# Side-chain replacements in a nanobody designed against curlin

The target is curlin from Maritimibacter sp.: MRQRFAKKGWVRAVLVAGALVAAVPATAGGSFGVTVTAQNGAERRAISRFLRAYSTGTAAAEVIQKGERNAAGIVQSGRDNRAVVSQQGSGHTAAVTQVGRGNRLGVFQFGKGTAVDVTQTGRQGATLVFLGGW

The starting nanobody, numbered sequentially like the target, is: DVQLVESGGGLVQPGGSLRLSCAASESISDPGPSAWYRQGPGEQRELVAVILILGVKAYADSVKGRFTISRDNAKNMVYLLMSNLRPEDTAVYYCNRGGEPPWGQGTQVTVSS

Folding the sequences together gives this model.
């Protein structure tokens, strides 16, 4: 399931939830996370190019879900922020909050059962978050 | 579905080196991780190394400085170069994307004198 929302004004809340079913707890496995934050303009441009190549649209917020029981929410306050949440696999949850101007955020979840709550504040920031679970 | 096949395992002495290969059945264009995991005797599967589409790499503390993950997108291959191997590196090594089943057969690495 893919959902996109265009933003024009001040504050928007984007809530995307798949059909939630009481999950059977996983009995084994682990997880990993990698966060990449731009430290300069060149790195910001690289992250922006990556998000544009991944995203197919011009929406300020995009949620891409493949699999079951994935849920995402995006709240953006300010101008020219862009967020992509990609959830592949099952049982992922993401809460994303962007406050400020010109920020870029990508959250990519894979495997099973990852959860993240990301708040990005400031101006012209760029961050990618990758999470994998098993 | 992309299929991943591990190879390159073997018996090596402590301090030795080995390169593991992970062949993908098709080009991987999404930003998902390509990763190596291992499972030792009586242990749970653990992450060893991960590489992302931007070339960002991360390693388990136990292998940092000794193992190197790399990717050749033209050949649809992911590699794990293991150096200065120790007996505790003995395990079946698996490659996978984000930890989703199914897992491959794995490749056995045994470090013993």
């Amino acid at each position: 399931m893919r959902q996109r929302f265009a933003k024009k004004g001040w504050v928007r809340a984007v809530l995307v939830a798949g059909a939630l079913v009481a999950a059977v707890p996983a009995t084994a496995g682990g997880s990993f996370g990698v966060t990449v934050t731009a430290q300069n303009g060149a790195e910001r441009r690289a992250i922006s190019r990556f998000l544009r190549a991944y995203s197919t649209g011009t929406a300020a917020a995009e949620v891409i879900q493949k699999g079951e029981r994935n849920a995402a929410g995006i709240v953006q306050s300010g101008r020219d922020n862009r967020a992509v949440v990609s959830q592949q696999g099952s049982g992922h949850t993401a809460a994303v909050t962007q406050v400020g101007r010109g920020n870029r955020l990508g959250v990519f979840q894979f495997g099973k059962g990852t959860a993240v709550d990301v708040t990005q504040t400031g101006r012209q920031g760029a961050t990618l978050v990758f999470l994998g679970g098993w | 579905d992309v299929q991943l096949v591990e190879s390159g395992g073997g018996l090596v002495q402590p301090g030795g080196s080995l390169r593991l290969s992970c062949a993908a059945s098709e080009s991987i264009s999404d930003p998902g991780p390509s990763a190596w995991y291992r499972q030792g005797p009586g242990e749970q599967r653990e992450l060893v190394a991960v590489i992302l589409i931007l070339g960002v790499k991360a390693y388990a503390d136990s292998v940092k400085g000794r193992f190197t993950i790399s990717r050749d997108n033209a050949k649809n291959m992911v590699y794990l170069l293991m150096s200065n191997l120790r007996p505790e590196d003995t395990a079946v090594y698996y490659c996978n994307r984000g930890g989703e089943p199914p897992w491959g057969q794995g490749t056995q690495v045994t470090v013993s004198s």

All structures and effects described here come from computational prediction, not from measurement.

## D30K/P33K

The double replacement D30K/P33K in CDR1 is predicted to impair binding severely. In the starting design, Pro33 rests against target Phe32 and Phe110, while Asp30 only grazes target Gln88. The mutant cannot be placed reliably. A charged lysine probably suits the two aromatic rings poorly, although the effects of the two replacements cannot be separated.

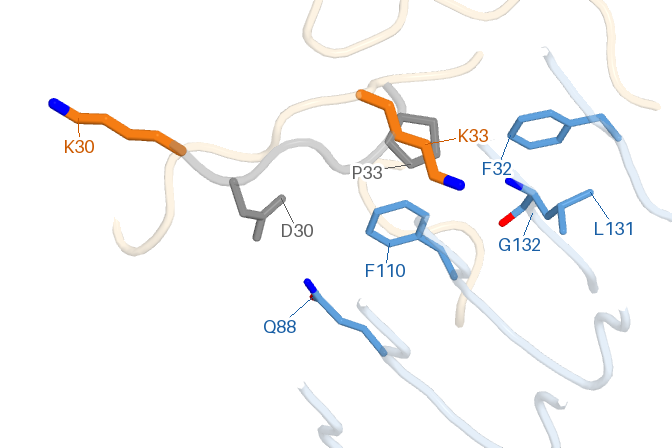
D30K/P33K laid onto the earlier pose, with old side chains gray, new ones orange and target residues, including Phe32, Gln88 and Phe110, blue. Each close-up shows one of several predicted models, with close polar atoms joined by dashes; the text counts only contacts that most of the models share.

## L52K/L54I

With L52K/L54I in CDR2, computed binding falls far below that of the starting design. Leu52 originally contacts target Val34 and Phe130, and Leu54 brushes target Leu128. No dependable pose emerges for the mutant. Burying a charge among nonpolar groups is costly, which makes the lysine the likelier cause.

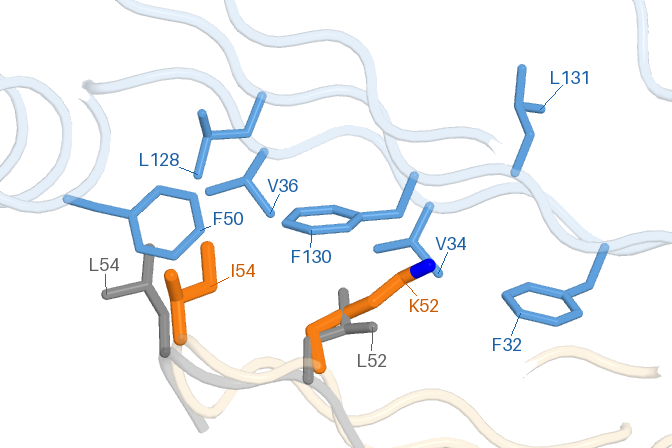
L52K/L54I laid onto the earlier pose, with target residues including Val34, Leu128 and Phe130.

## P33S/V56L

Combining P33S in CDR1 with V56L in CDR2 is computed to be strongly unfavorable. The replacements alter two nonpolar contacts, Pro33 with target Phe32 and Phe110 and Val56 with target Val36. The mutant's placement is uncertain, and either change could be responsible.

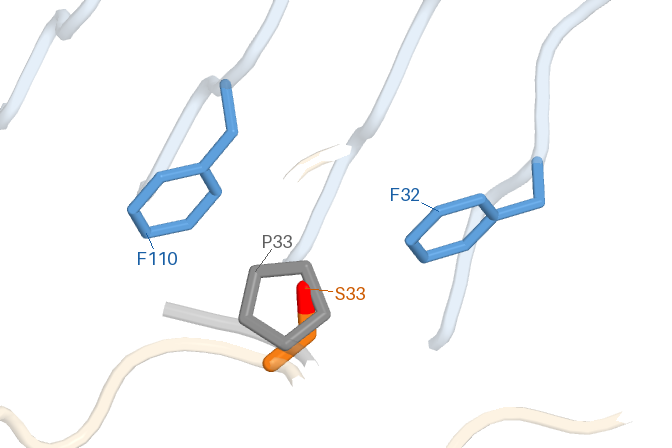
P33S in the double mutant, laid onto the earlier pose beside target Phe32 and Phe110.

## L54I

On its own, L54I leaves computed binding essentially unchanged. Isoleucine settles against target Val36 and Leu128, where leucine hardly reaches Leu128, but the added contact brings no clear benefit and the starting design is retained. This result points to L52K as the damaging half of L52K/L54I.

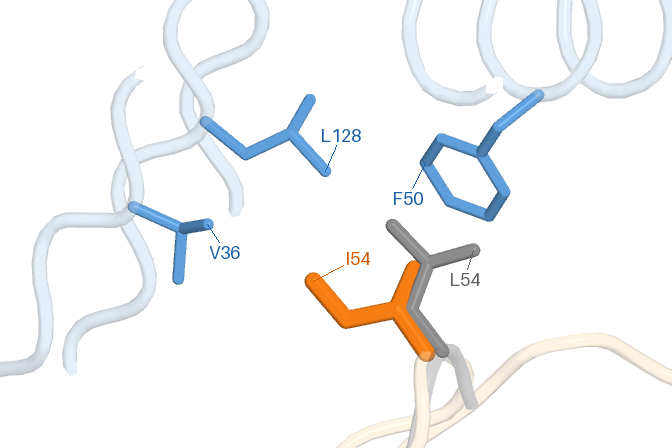
L54I with target Val36, Phe50 and Leu128.

## G98D

The CDR3 replacement G98D is predicted to impair binding. Gly98 forms a hydrogen bond with target Gly133, backbone to backbone, whereas the mutant has no reliable pose. Such a close approach of two main chains may leave little room for a side chain.

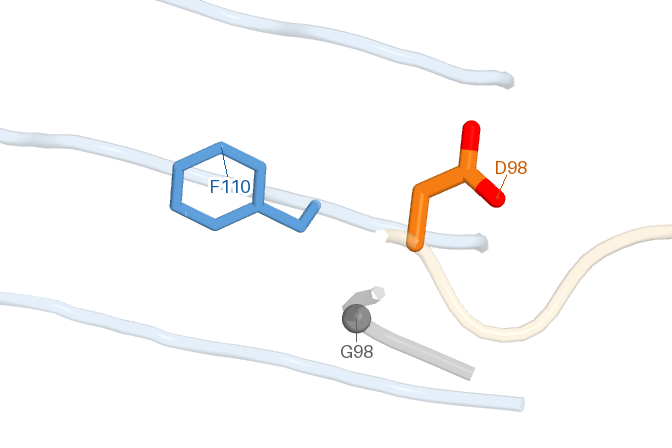
G98D with target Phe110.

## P101D

Computed binding goes up sharply with P101D in CDR3. Proline has no persistent partner here, but aspartate forms a salt bridge with Lys112 in a target loop. Two hydrogen bonds also appear: a backbone bond linking binder Arg45 to target Trp134, and one from binder Glu100 to target Gln88. The charge pair plausibly drives the gain and helps seat its surroundings. This mutant becomes the best design so far.

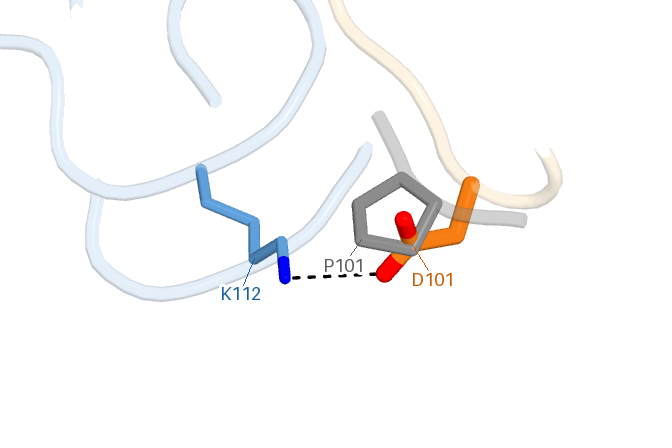
P101D with target Lys112.

## I53P

Added to the P101D design, I53P in CDR2 is predicted to improve binding. Isoleucine contacts Phe50 on a target helix, and proline keeps that contact while also reaching Phe130 on a target strand. The pose shifts, and binder Pro31, Tyr37 and Glu100 lose contacts with target Phe108, Phe32 and Gln88, respectively. The fit of a compact, rigid ring against both aromatics apparently outweighs these losses. I53P is carried forward with P101D.

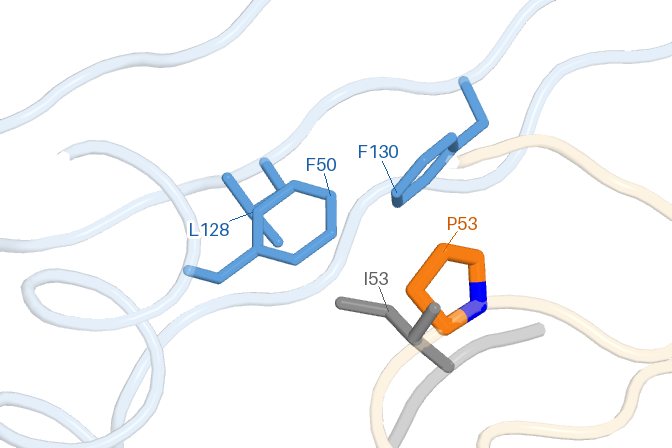
I53P with target Phe50, Leu128 and Phe130.

## P31L/P33T

Relative to the I53P/P101D design, P31L/P33T in CDR1 is computed to be unfavorable. Leu31 preserves the contacts with target Phe50 and Tyr54, but Thr33 holds only target Phe110 and lets go of Phe32. The binder moves, bringing its Leu54 against target Phe50 and breaking the bond between its Gly98 and target Gly133. Removing two prolines may loosen the loop, though neither replacement can be blamed alone.

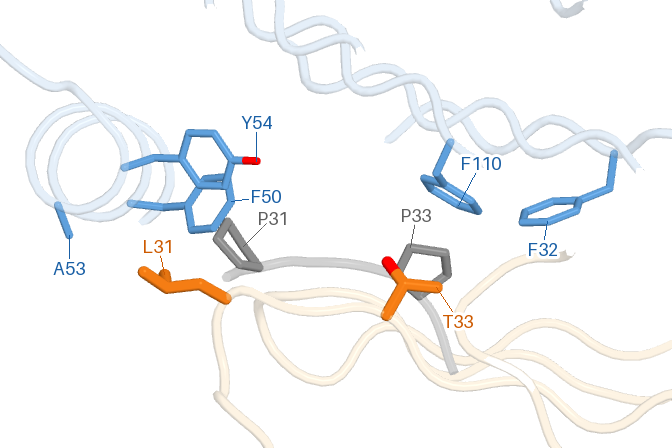
P31L/P33T with target residues including Phe32, Phe50, Tyr54 and Phe110.

## L52F

L52F sends computed binding steeply down. Phenylalanine retains leucine's contacts with target Val34 and Phe130 and adds target Phe32, so the contacts alone do not explain the loss. One possibility is that the bulky ring fits awkwardly against these target strands.

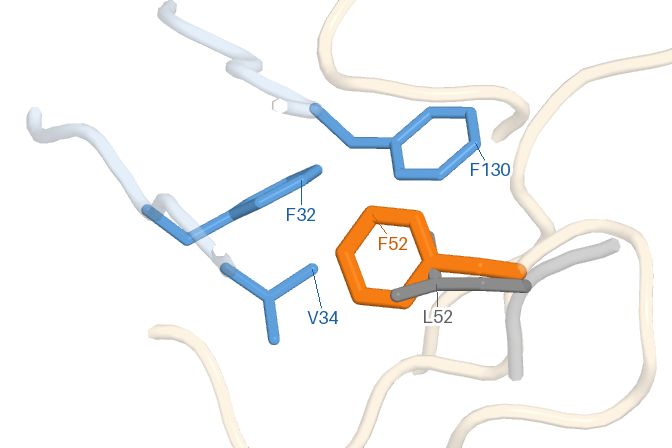
L52F with target Phe32, Val34 and Phe130.

## V56I

V56I makes no appreciable difference to predicted binding. Both side chains are nonpolar and beta-branched, and both lie against target Val36. Binder Leu54 gains a contact with target Phe50, to no evident advantage. The extra carbon seems merely tolerated, and Val56 stays.

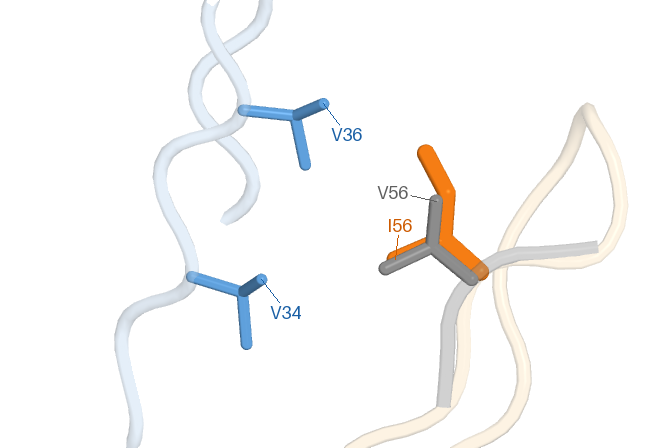
V56I with target Val34 and Val36.

## P33S

As a single replacement, P33S is predicted to impair binding. Proline's ring sits against target Phe32 and Phe110, while the small, polar serine scarcely reaches either, suggesting that this site needs nonpolar surface. Serine probably contributes to the P33S/V56L result too, although that mutant has a different parent design.

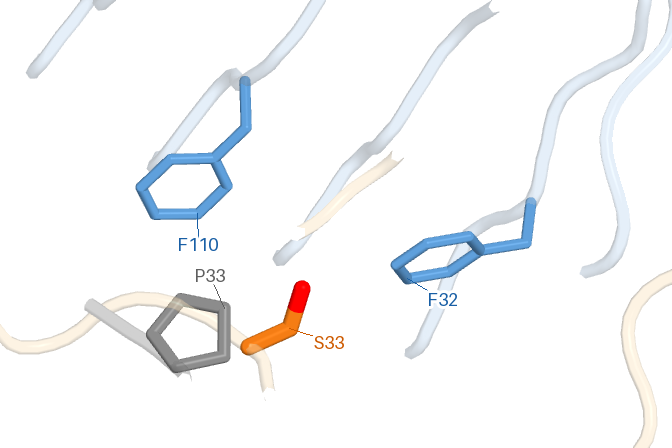
P33S with target Phe32 and Phe110.

## G98A

G98A is computed to be highly unfavorable. Alanine contacts target Phe32 and Phe110, but the backbone hydrogen bond to target Gly133 disappears, and binder Pro33 loses touch with target Phe32. Even a methyl group appears enough to disturb the pairing of the main chains and compete with a neighboring contact.

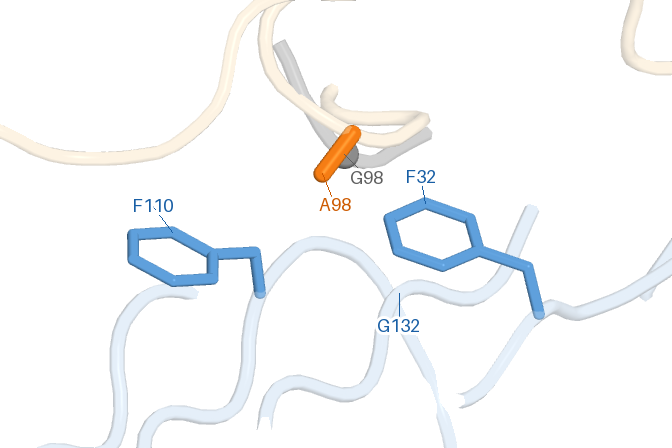
G98A with target Phe32, Phe110 and Gly132.

## G98L

With G98L, computed binding goes down by a wide margin. Leucine reaches target Phe32, Phe110 and Gly132, at the expense of the bond to Gly133. Binder Pro33 also parts from target Phe32, and binder Glu100 from target Gly111. Charged, small and large side chains all fare worse than glycine, which suggests that the absence of a side chain is what matters.

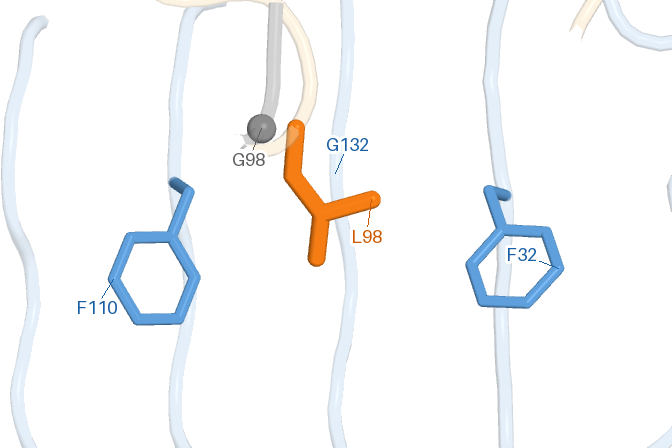
G98L with target Phe32, Phe110 and Gly132, the old binder laid onto the new pose.

## G32W/A58F

Together, G32W in CDR1 and A58F in CDR2 are predicted to impair binding greatly. Gly32 and Ala58 only skim target Phe110 and Val34, respectively. In the mutant, Trp32 spreads over target Tyr54, Gln88 and Phe110, Phe58 presses on target Val34, and the pose changes. The added bulk may push the binder out of a better fit, but each ring's share is unknown.

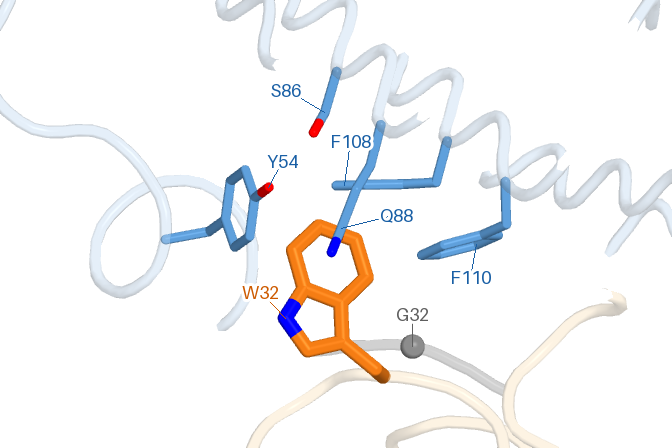
G32W in the double mutant, with target residues including Tyr54, Gln88 and Phe110.

## P31L/L52M

Computed binding drops heavily with P31L/L52M. Leu31 keeps target Tyr54 but loses Phe50, and Met52 keeps target Phe130 but loses Val34. A new contact between binder Leu54 and target Phe50 does not compensate. Both new side chains are nonpolar, so the trouble probably lies in the shape or flexibility of one or both.

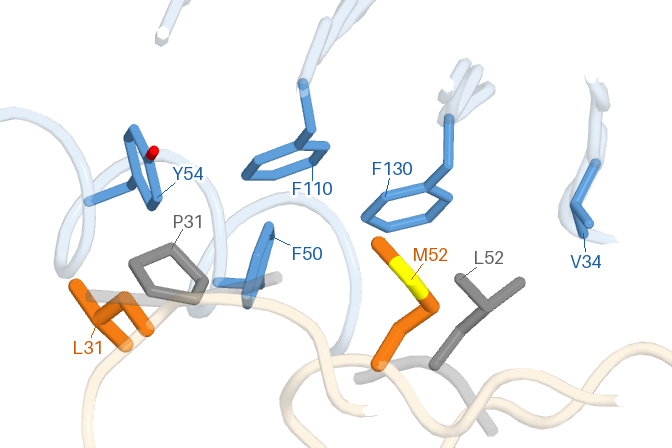
P31L/L52M with target residues including Val34, Phe50, Tyr54 and Phe130.

## G32S/L52V

The pair G32S/L52V is computed to be favorable. Ser32 turns glycine's glancing contact with target Phe110 into a firm one, and Val52 holds target Val34 and Phe130 with less bulk than leucine. Binder Pro31 regains target Phe108, and binder Glu100 recovers its hydrogen bond to target Gln88. The loops may now sit more snugly, though the credit cannot be divided. Both replacements join I53P and P101D in the best design so far.

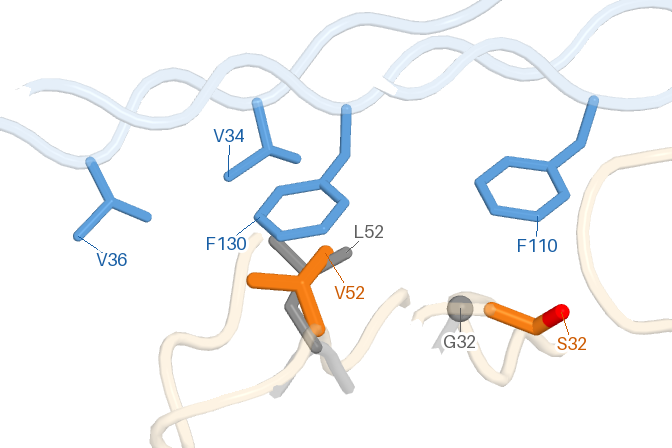
G32S/L52V with target Val34, Val36, Phe110 and Phe130.

## P31T

In this new background, P31T is computed to be roughly neutral. Pro31 contacts target Phe50, Tyr54, Phe108 and Phe110, and threonine keeps only the first two. Binder Arg97 comes to rest on target Phe110, perhaps offsetting the loss. Proline is retained.

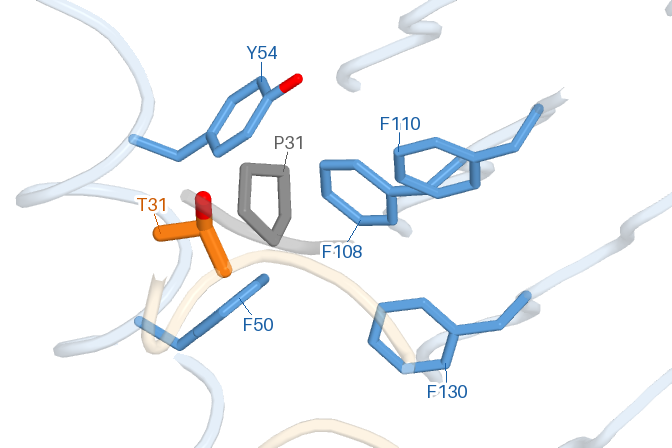
P31T with target residues including Phe50, Tyr54, Phe108 and Phe110.

## The final design and what the target wants

The best design overall carries G32S/L52V/I53P/P101D. Its interface is modelled with confidence, and it is predicted to bind far better than the starting nanobody.

Its sequence is: DVQLVESGGGLVQPGGSLRLSCAASESISDPSPSAWYRQGPGEQRELVAVIVPLGVKAYADSVKGRFTISRDNAKNMVYLLMSNLRPEDTAVYYCNRGGEDPWGQGTQVTVSS

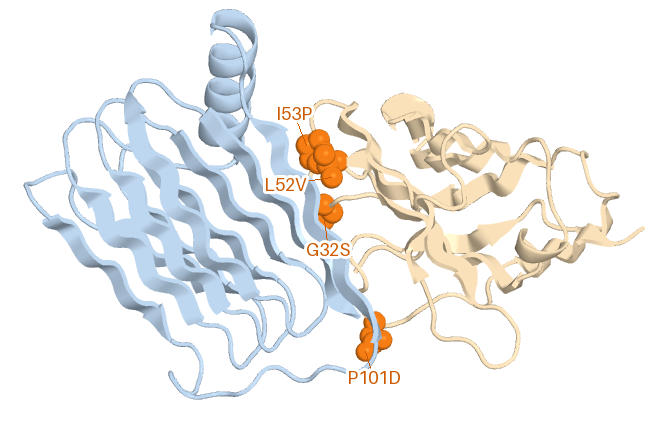
The final complex, with the target pale blue, the binder pale orange and the side chains that differ from the start as orange spheres.

The predictions favor compact side chains against this target's largely aromatic surface. In CDR1, Pro31, Ser32 and Pro33 cover target Phe32, Phe50, Tyr54, Phe108 and Phe110. Proline is preferred at binder position 33, while position 31 also accepts threonine. In CDR2, the favored residues are a branched aliphatic one at 52, facing target Val34 and Phe130, and proline at 53, facing target Phe50 and Phe130. Binder positions 54 and 56 tolerate isoleucine. The unaltered framework adds Leu47 and Val50 against target Phe32, and Tyr37, Arg45 and Trp103 around target Trp134.

In CDR3, the predictions favor glycine at 98 for backbone pairing with target Gly133, and aspartate at 101 opposite target Lys112, the source of the largest computed gain. They argue against a side chain at binder position 98, a polar residue at 33, lysine or phenylalanine at 52, and large rings at 32 and 58 together, even where such changes add contacts.